# Substitutions in a nanobody against a DUF1542 domain-containing protein

The surface that the nanobody covers is largely helical and polar, with acidic, amide and basic side chains surrounding a few hydrophobic ones. It belongs to a DUF1542 domain-containing protein from Staphylococcus epidermidis, and the sequence used may be a single domain. All structures and effects described here are computational predictions, and none has been confirmed by experiment.

Target sequence: SGASTAKCEGREGVENKGNEEINDIEKRGDASNDEKEEGIKRVSGELGRVEGEINGEDRREGVKNMKEDGITCLSGINGQVVEKEWGRN

Starting nanobody (VHH), the binder: QVQLQESGGGLVQPGGSLRLSCAASGSTLSGYRVGWYRQVPGKERELVATITSNGGTDFADSARGRFTISRGNAKNTVYLQMNNLKPEDTAVYYCWSLRLRGGGGRTWGQGTQVTVSS

The two are predicted to dock like this:
């Protein structure tokens, strides 16, 4: 069905973005190992959250919206690795 | 819970090759992102190579072209093939895994020593 196909595409798209973000975090020369680990944990957590939302959505457009929201959130994590926005202390 | 055991380290001459293995137990590595870091005493650990659950790979610039990373699905093991080894490759090599959707941090092995010396 269209909803089932959309769920597969949504999960794959968010997973691909998450892998890209982790690769980018790993290659940040301006980040400590601890900062990288924190960023990686946040990406992993966000992937789990978005997958749960996609799995629970019955509409194709809803799945697309959840994928797009997840990609946006994931994109922000890398930018925050060495910044103070996520409460670095 | 996954547990990781590295093997394959040792002493090798410059120009030589080694294959490191990262065997997993307690869970399959299916669905995990797996990779290798290395650490020279007194320095932070640095990325060497990664492999995603769907087979995508990435390498640090120092390893690109000389190292490859692969999965042995039947053996629940990830391999790092290291060719054309140089003295600067001397380090403790750590395997790590990440359950991509788990929300937790990486699981690390205990490390295996690689020494490249004439």
């Amino acid at each position: 069905s269209g909803a089932s196909t959309a769920k597969c595409e949504g999960r794959e798209g968010v997973e691909n973005k998450g892998n890209e973000e982790i690769n980018d975090i790993e290659k940040r020369g301006d980040a400590s190992n601890d900062e990288k680990e924190e960023g990686i944990k946040r990406v992993s957590g966000e992937l789990g959250r978005v997958e749960g939302e996609i799995n629970g959505e019955d509409r194709r457009e809803g799945v697309k919206n959840m994928k797009e929201d997840g990609i946006t959130c994931l994109s922000g994590i890398n930018g925050q690795v060495v910044e103070k926005e996520w409460g670095r202390n | 819970q996954v547990q990781l055991q590295e093997s394959g380290g040792g002493l090798v001459q410059p120009g030589g090759s080694l294959r490191l293995s990262c065997a997993a137990s307690g869970s399959t590595l299916s669905g995990y992102r797996v990779g290798w870091y290395r650490q020279v005493p007194g320095k932070e650990r640095e990325l060497v190579a990664t492999i995603t659950s769907n087979g995508g790979t990435d390498f640090a610039d120092s390893a690109r072209g000389r190292f490859t990373i692969s999965r042995g699905n039947a053996k629940n093991t990830v391999y790092l093939q290291m060719n054309n080894l140089k003295p600067e490759d001397t380090a403790v090599y750590y395997c790590w895994s990440l359950r991509l959707r788990g929300g937790g941090g990486r699981t690390w092995g205990q490390g295996t020593q690689v020494t490249v010396s004439s």

Numbering runs sequentially along each chain and follows no antibody scheme. Every step is built on the best design so far and compared with it.

## Step 1: D58→N

Binder D58, in CDR2, forms a salt bridge with target K27, and D58→N removes its charge while keeping its shape. The predicted effect is neutral, and the starting design stays. N58 rests against target N23 and K27, while binder T50 gains a hydrogen bond to target E26 and the backbone of binder F59 gains one to K27. These may offset the lost ion pair.

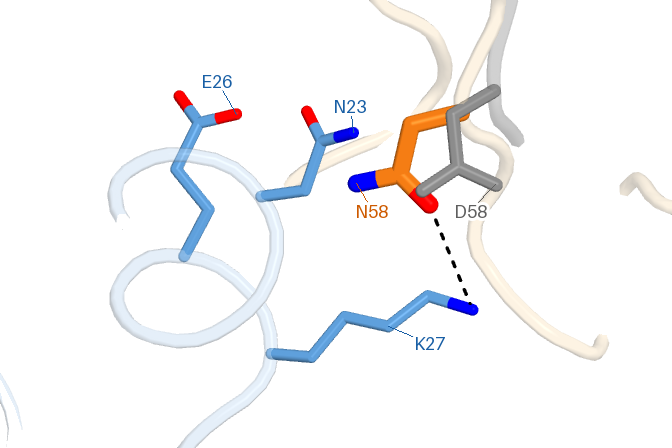
D58→N beside target N23, E26 and K27, with the old side chain in gray, the new one in orange and target residues in blue. Here and below, any dashes link polar atoms that lie close in one sampled model; only those that persist from model to model count as bonds in the text.

## Step 2: S53→N and D58→N

D58→N again replaces the partner of target K27, now alongside S53→N at a CDR2 serine that hydrogen-bonds to target E15. Together they have a positive predicted effect, and both are carried forward. Binder N53 bonds to target E15 and N19, and binder N58 adds a bond to the backbone of target N23. Since D58→N alone is neutral, the gain probably comes from the longer reach of the amide at 53, alone or in combination with N58.

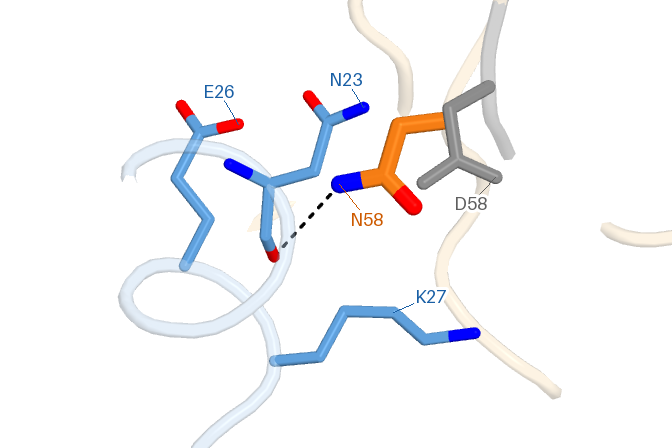
D58→N with target N23, E26 and K27.

## Step 3: T50→K and G105→K

Binder T50 in CDR2 hydrogen-bonds to target E26, while G105 in CDR3 only grazes target E37 and K41. The predicted effect of making both lysine is strongly negative, and the pair is dropped. No reliable pose emerges. A long cationic chain may be hard to accommodate at either site despite the nearby glutamates, but the two substitutions cannot be separated.

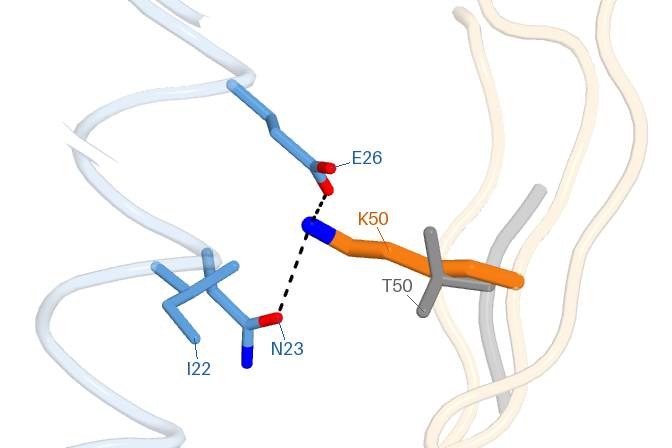
T50→K with target I22, N23 and E26.

## Step 4: R101→Q

Binder R101 in CDR3 forms salt bridges with target E15 and E51. Changing it to the uncharged glutamine has no appreciable predicted effect, so arginine stays. Q101 hydrogen-bonds to the same glutamates and lies against target L47 and E51, although binder N53 and N58 each lose a hydrogen bond. A positive charge appears dispensable here.

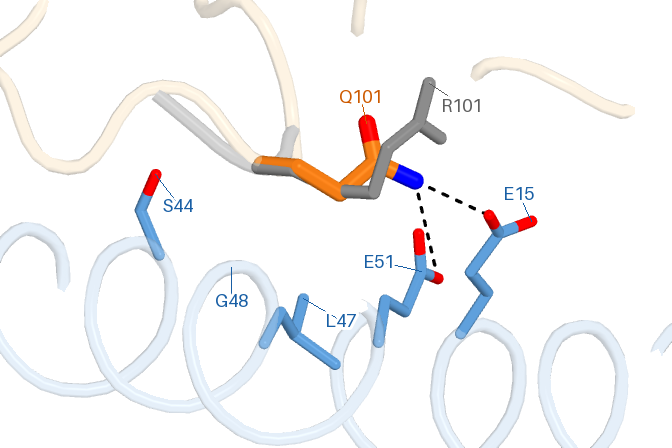
R101→Q with target E15, L47 and E51.

## Step 5: L100→R

The side chain of binder L100 in CDR3 sits against target E15, N19 and L47, and its backbone bonds to target S44. For L100→R the predicted effect is large and negative, and leucine is retained. The complex cannot be modelled with confidence. Leucine probably fills a partly hydrophobic spot that is ill suited to a longer, charged group.

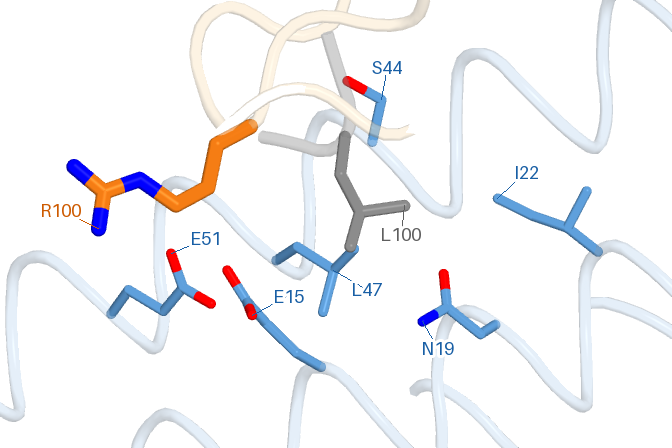
L100→R with target E15, N19, S44 and L47.

## Step 6: R33→L and T50→D

Binder R33 in CDR1 hydrogen-bonds to target N19 and N23, lies against I22 and forms a salt bridge with E26, to which binder T50 also bonds. R33→L and T50→D jointly have a negative predicted effect and are discarded. Binder L33 keeps only the contact with I22, and D50 hardly reaches target N23, though binder Y37 gains a bond to E26. Lost polar contacts or an acid placed near E26 could each be responsible.

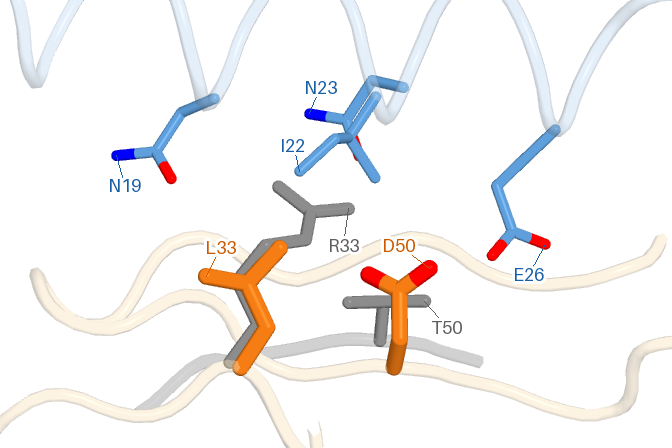
R33→L and T50→D with target N19, I22, N23 and E26.

## Step 7: R101→T

R101→T puts a short, branched side chain in place of the binder arginine that pairs with target E15 and E51. The predicted effect is positive, making this the best design so far. T101 only brushes target E15, S44, L47, G48 and E51, so its contacts do not explain the gain. A compact residue may let CDR3 settle more easily than the long, flexible arginine or glutamine does.

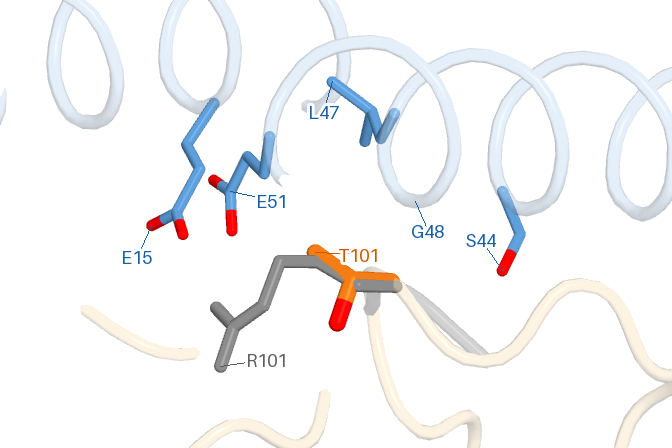
R101→T with target E15, S44, L47, G48 and E51.

## Step 8: R33→Y and T52→N

R33→Y replaces the binder arginine spanning target N19, I22, N23 and E26, and T52→N alters a CDR2 residue resting on N19. The pair is negative in its predicted effect and is not kept. Binder Y33 lies against N19 and I22 and bonds to N23, while N52 still touches N19. Binder T50 loses its bond to E26 as Y37 gains one, and framework E44 loses contact with target N33. The rigid ring may be shifting the binder, though this step does not isolate it.

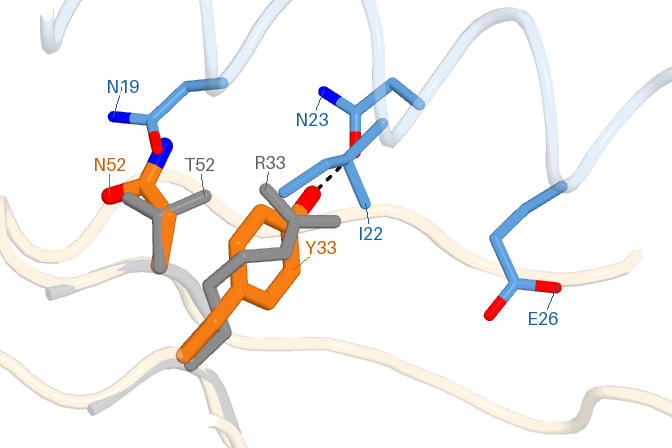
R33→Y and T52→N with target N19, I22, N23 and E26.

## Step 9: G105→T

G105→T adds a side chain where the binder makes only glancing contact with target E37 and K41. The predicted effect is negligible, and glycine remains. T105 rests on E37, but binder L98 loses contact with target I40, so one contact seems to be traded for another.

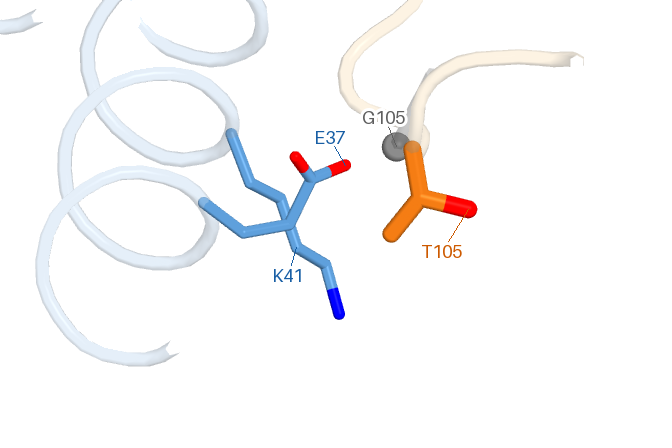
G105→T with target E37 and K41.

## Step 10: T52→V and R99→G

Binder T52 touches target N19, and the backbone of binder R99 in CDR3 bonds to target S44. T52→V with R99→G produces a strongly negative predicted effect, and neither is adopted. No dependable pose is found. Glycine could loosen the loop that meets S44, or valine could lack a useful hydroxyl beside N19; neither is tested alone.

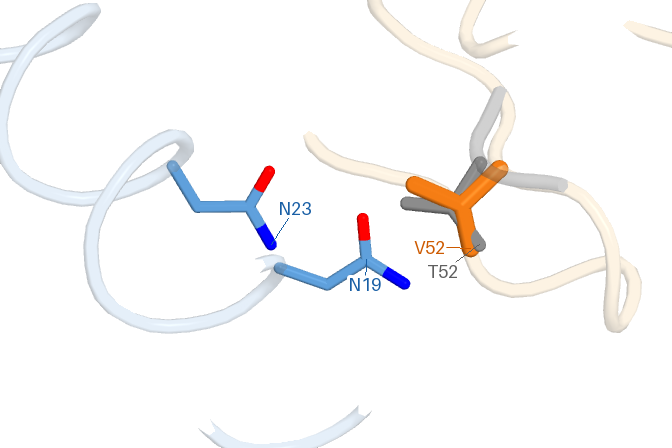
T52→V with target N19 and N23, the variant laid onto the earlier design's pose.

## Step 11: T52→N

Here T52→N is made by itself, at the binder threonine lying against target N19. Its predicted effect is neutral, leaving threonine in place. N52 keeps that contact, while binder N58 loses its bond to the backbone of target N23. The position seems to accept either small polar residue, which points to R33→Y as the likelier cause of the decline in step 8.

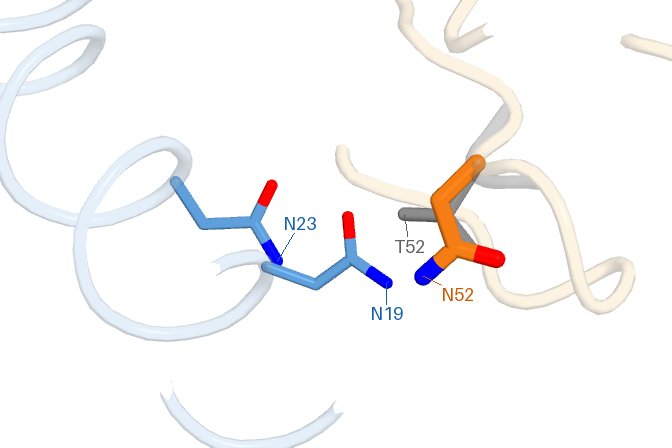
T52→N with target N19 and N23.

## Step 12: R33→W and N58→Q

Binder R33 contacts target N19, I22, N23 and E26, while binder N58 touches K27 and bonds to E26 and the backbone of N23. The predicted effect of R33→W with N58→Q is strongly negative, so both are set aside. W33 spreads across target E15, G18, N19, I22 and L47 without hydrogen bonding, and Q58 moves toward N19 and N23. The binder's E44 again loses target N33, and its T50 loses E26. The indole may displace the binder, although the longer amide could contribute.

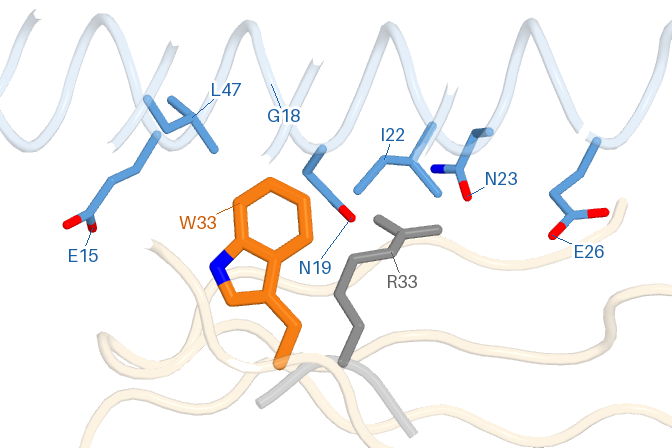
R33→W with target E15, G18, N19, I22 and L47.

## Step 13: G102→N

Binder G102 in CDR3 bonds through its backbone to target S44. Substituting asparagine has a negative predicted effect, and glycine is kept. N102 preserves that bond and adds a side-chain bond to S44, while binder N58 loses its bond to the backbone of target N23. The contacts offer no clear explanation, but the loop may need a conformation that glycine adopts more readily.

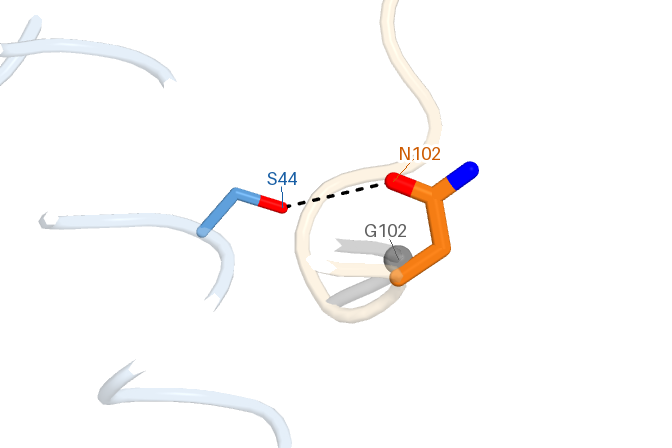
G102→N with target S44.

## Step 14: R33→N

R33→N shortens the binder side chain that reaches target N19, I22, N23 and E26, and removes its charge. The predicted effect is positive, and the substitution joins the best design so far. Binder N33 bonds only to target N19. Binder Y37 now bonds to and rests on target E26, while binder T50 and W96 lose contact with it. Because Y37 also bonds to E26 in steps 6 and 8, that bond alone cannot account for the gain. A small amide may simply fit beside N19 better than larger or nonpolar residues.

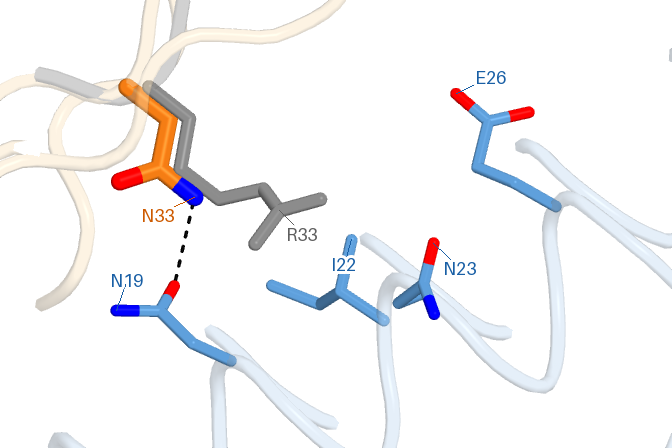
R33→N with target N19, I22, N23 and E26.

## Step 15: R106→T

Binder R106 in CDR3 forms salt bridges with target E26 and E37. A large negative predicted effect follows R106→T, so arginine is retained. The prediction yields no trustworthy pose. Threonine has neither the reach nor the charge to span these glutamates, which suggests that this arginine anchors the loop.

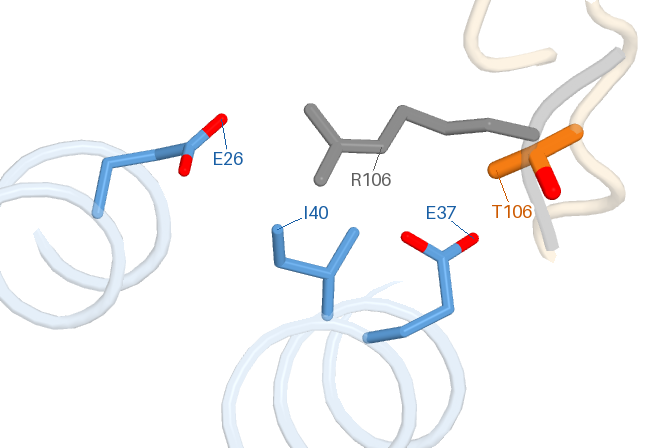
R106→T with target E26, E37 and I40, the variant laid onto the earlier design's pose.

## Step 16: G102→P

G102→P places a ring on the binder backbone where it bonds to target S44. The predicted effect is strongly negative, and glycine stays. The binder cannot be placed reliably. Proline lacks an amide hydrogen and restricts the backbone, so this result, like that of asparagine, is consistent with a need for glycine's freedom.

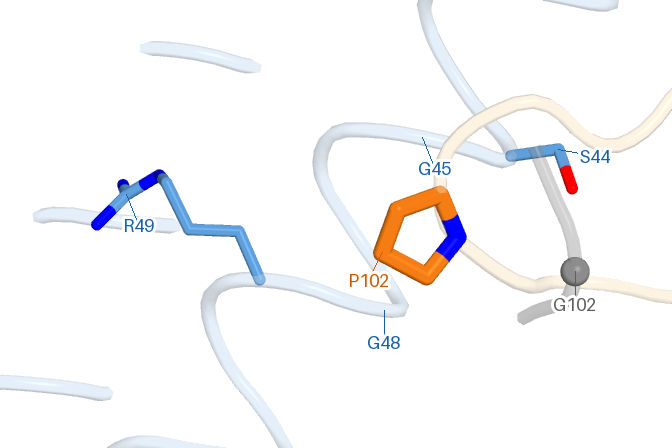
G102→P with target S44, G45, G48 and R49, the variant laid onto the earlier design's pose.

## Step 17: N54→Q and T101→Q

Binder N54 in CDR2 hydrogen-bonds to target N16, and binder T101 now rests on target L47. Changing both to glutamine gives a negative predicted effect, and neither is carried forward. Q54 keeps the bond to N16, while Q101 bonds to target E15 and E51 but leaves L47. Glutamine at 101 only matches arginine in step 4, so giving up threonine is the likelier cause, though N54→Q is not isolated.

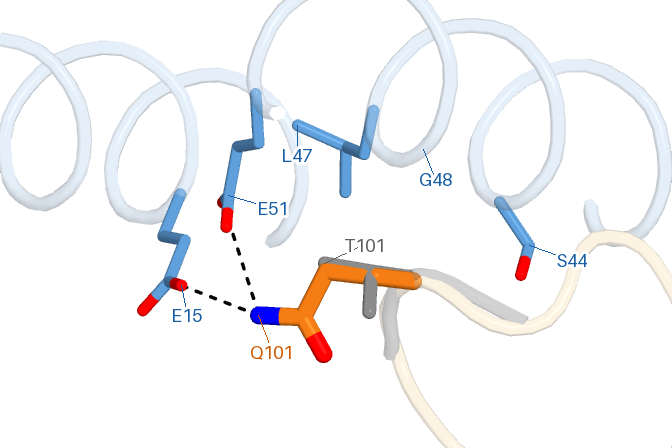
T101→Q with target E15, L47 and E51.

## The final design

The best design overall comes from step 14 and carries R33→N, S53→N, D58→N and R101→T. Their combined predicted effect relative to the start is strongly positive, and the modelled interface is of moderate confidence.

Final sequence: QVQLQESGGGLVQPGGSLRLSCAASGSTLSGYNVGWYRQVPGKERELVATITNNGGTNFADSARGRFTISRGNAKNTVYLQMNNLKPEDTAVYYCWSLRLTGGGGRTWGQGTQVTVSS

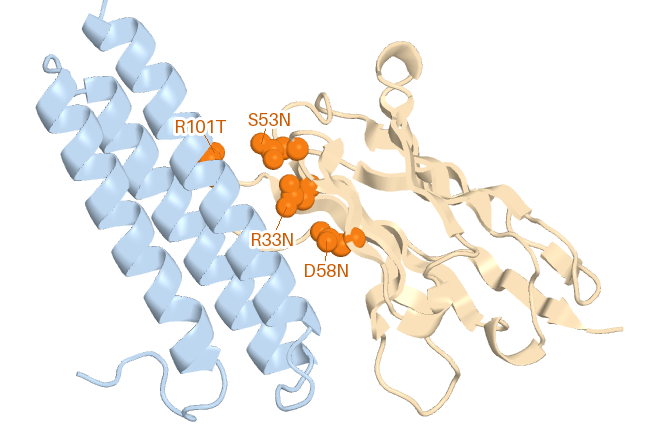
The final complex, with the target in pale blue, the binder in pale orange and the side chains that differ from the start as orange spheres.

## What the target wants from a binder

The predictions favor a CDR3 whose backbone at 99, 100, 102 and 103 bonds to target S44. Within that loop they favor leucine at 100 against target L47, glycine at 102, a compact threonine at 101 and arginine at 106 between target E26 and E37.

Along the target stretch from E15 to K27, they favor small, uncharged polar side chains: asparagine at binder 33 and 53, with asparagine also accommodated at 54 and 58 and either threonine or asparagine at 52. In the modelled framework, binder Y37 and L47 meet target E26, and binder E44 and R45 meet target N33, though none of these is varied.

The predictions disfavor arginine at binder 100, asparagine or proline at 102 and threonine at 106. Judging from paired substitutions only, they also argue against aromatic or nonpolar residues at 33 and charged ones at 50. Salt bridges need weighing individually, since those made from 33, 58 and 101 appear expendable while those from 106 appear central to predicted binding.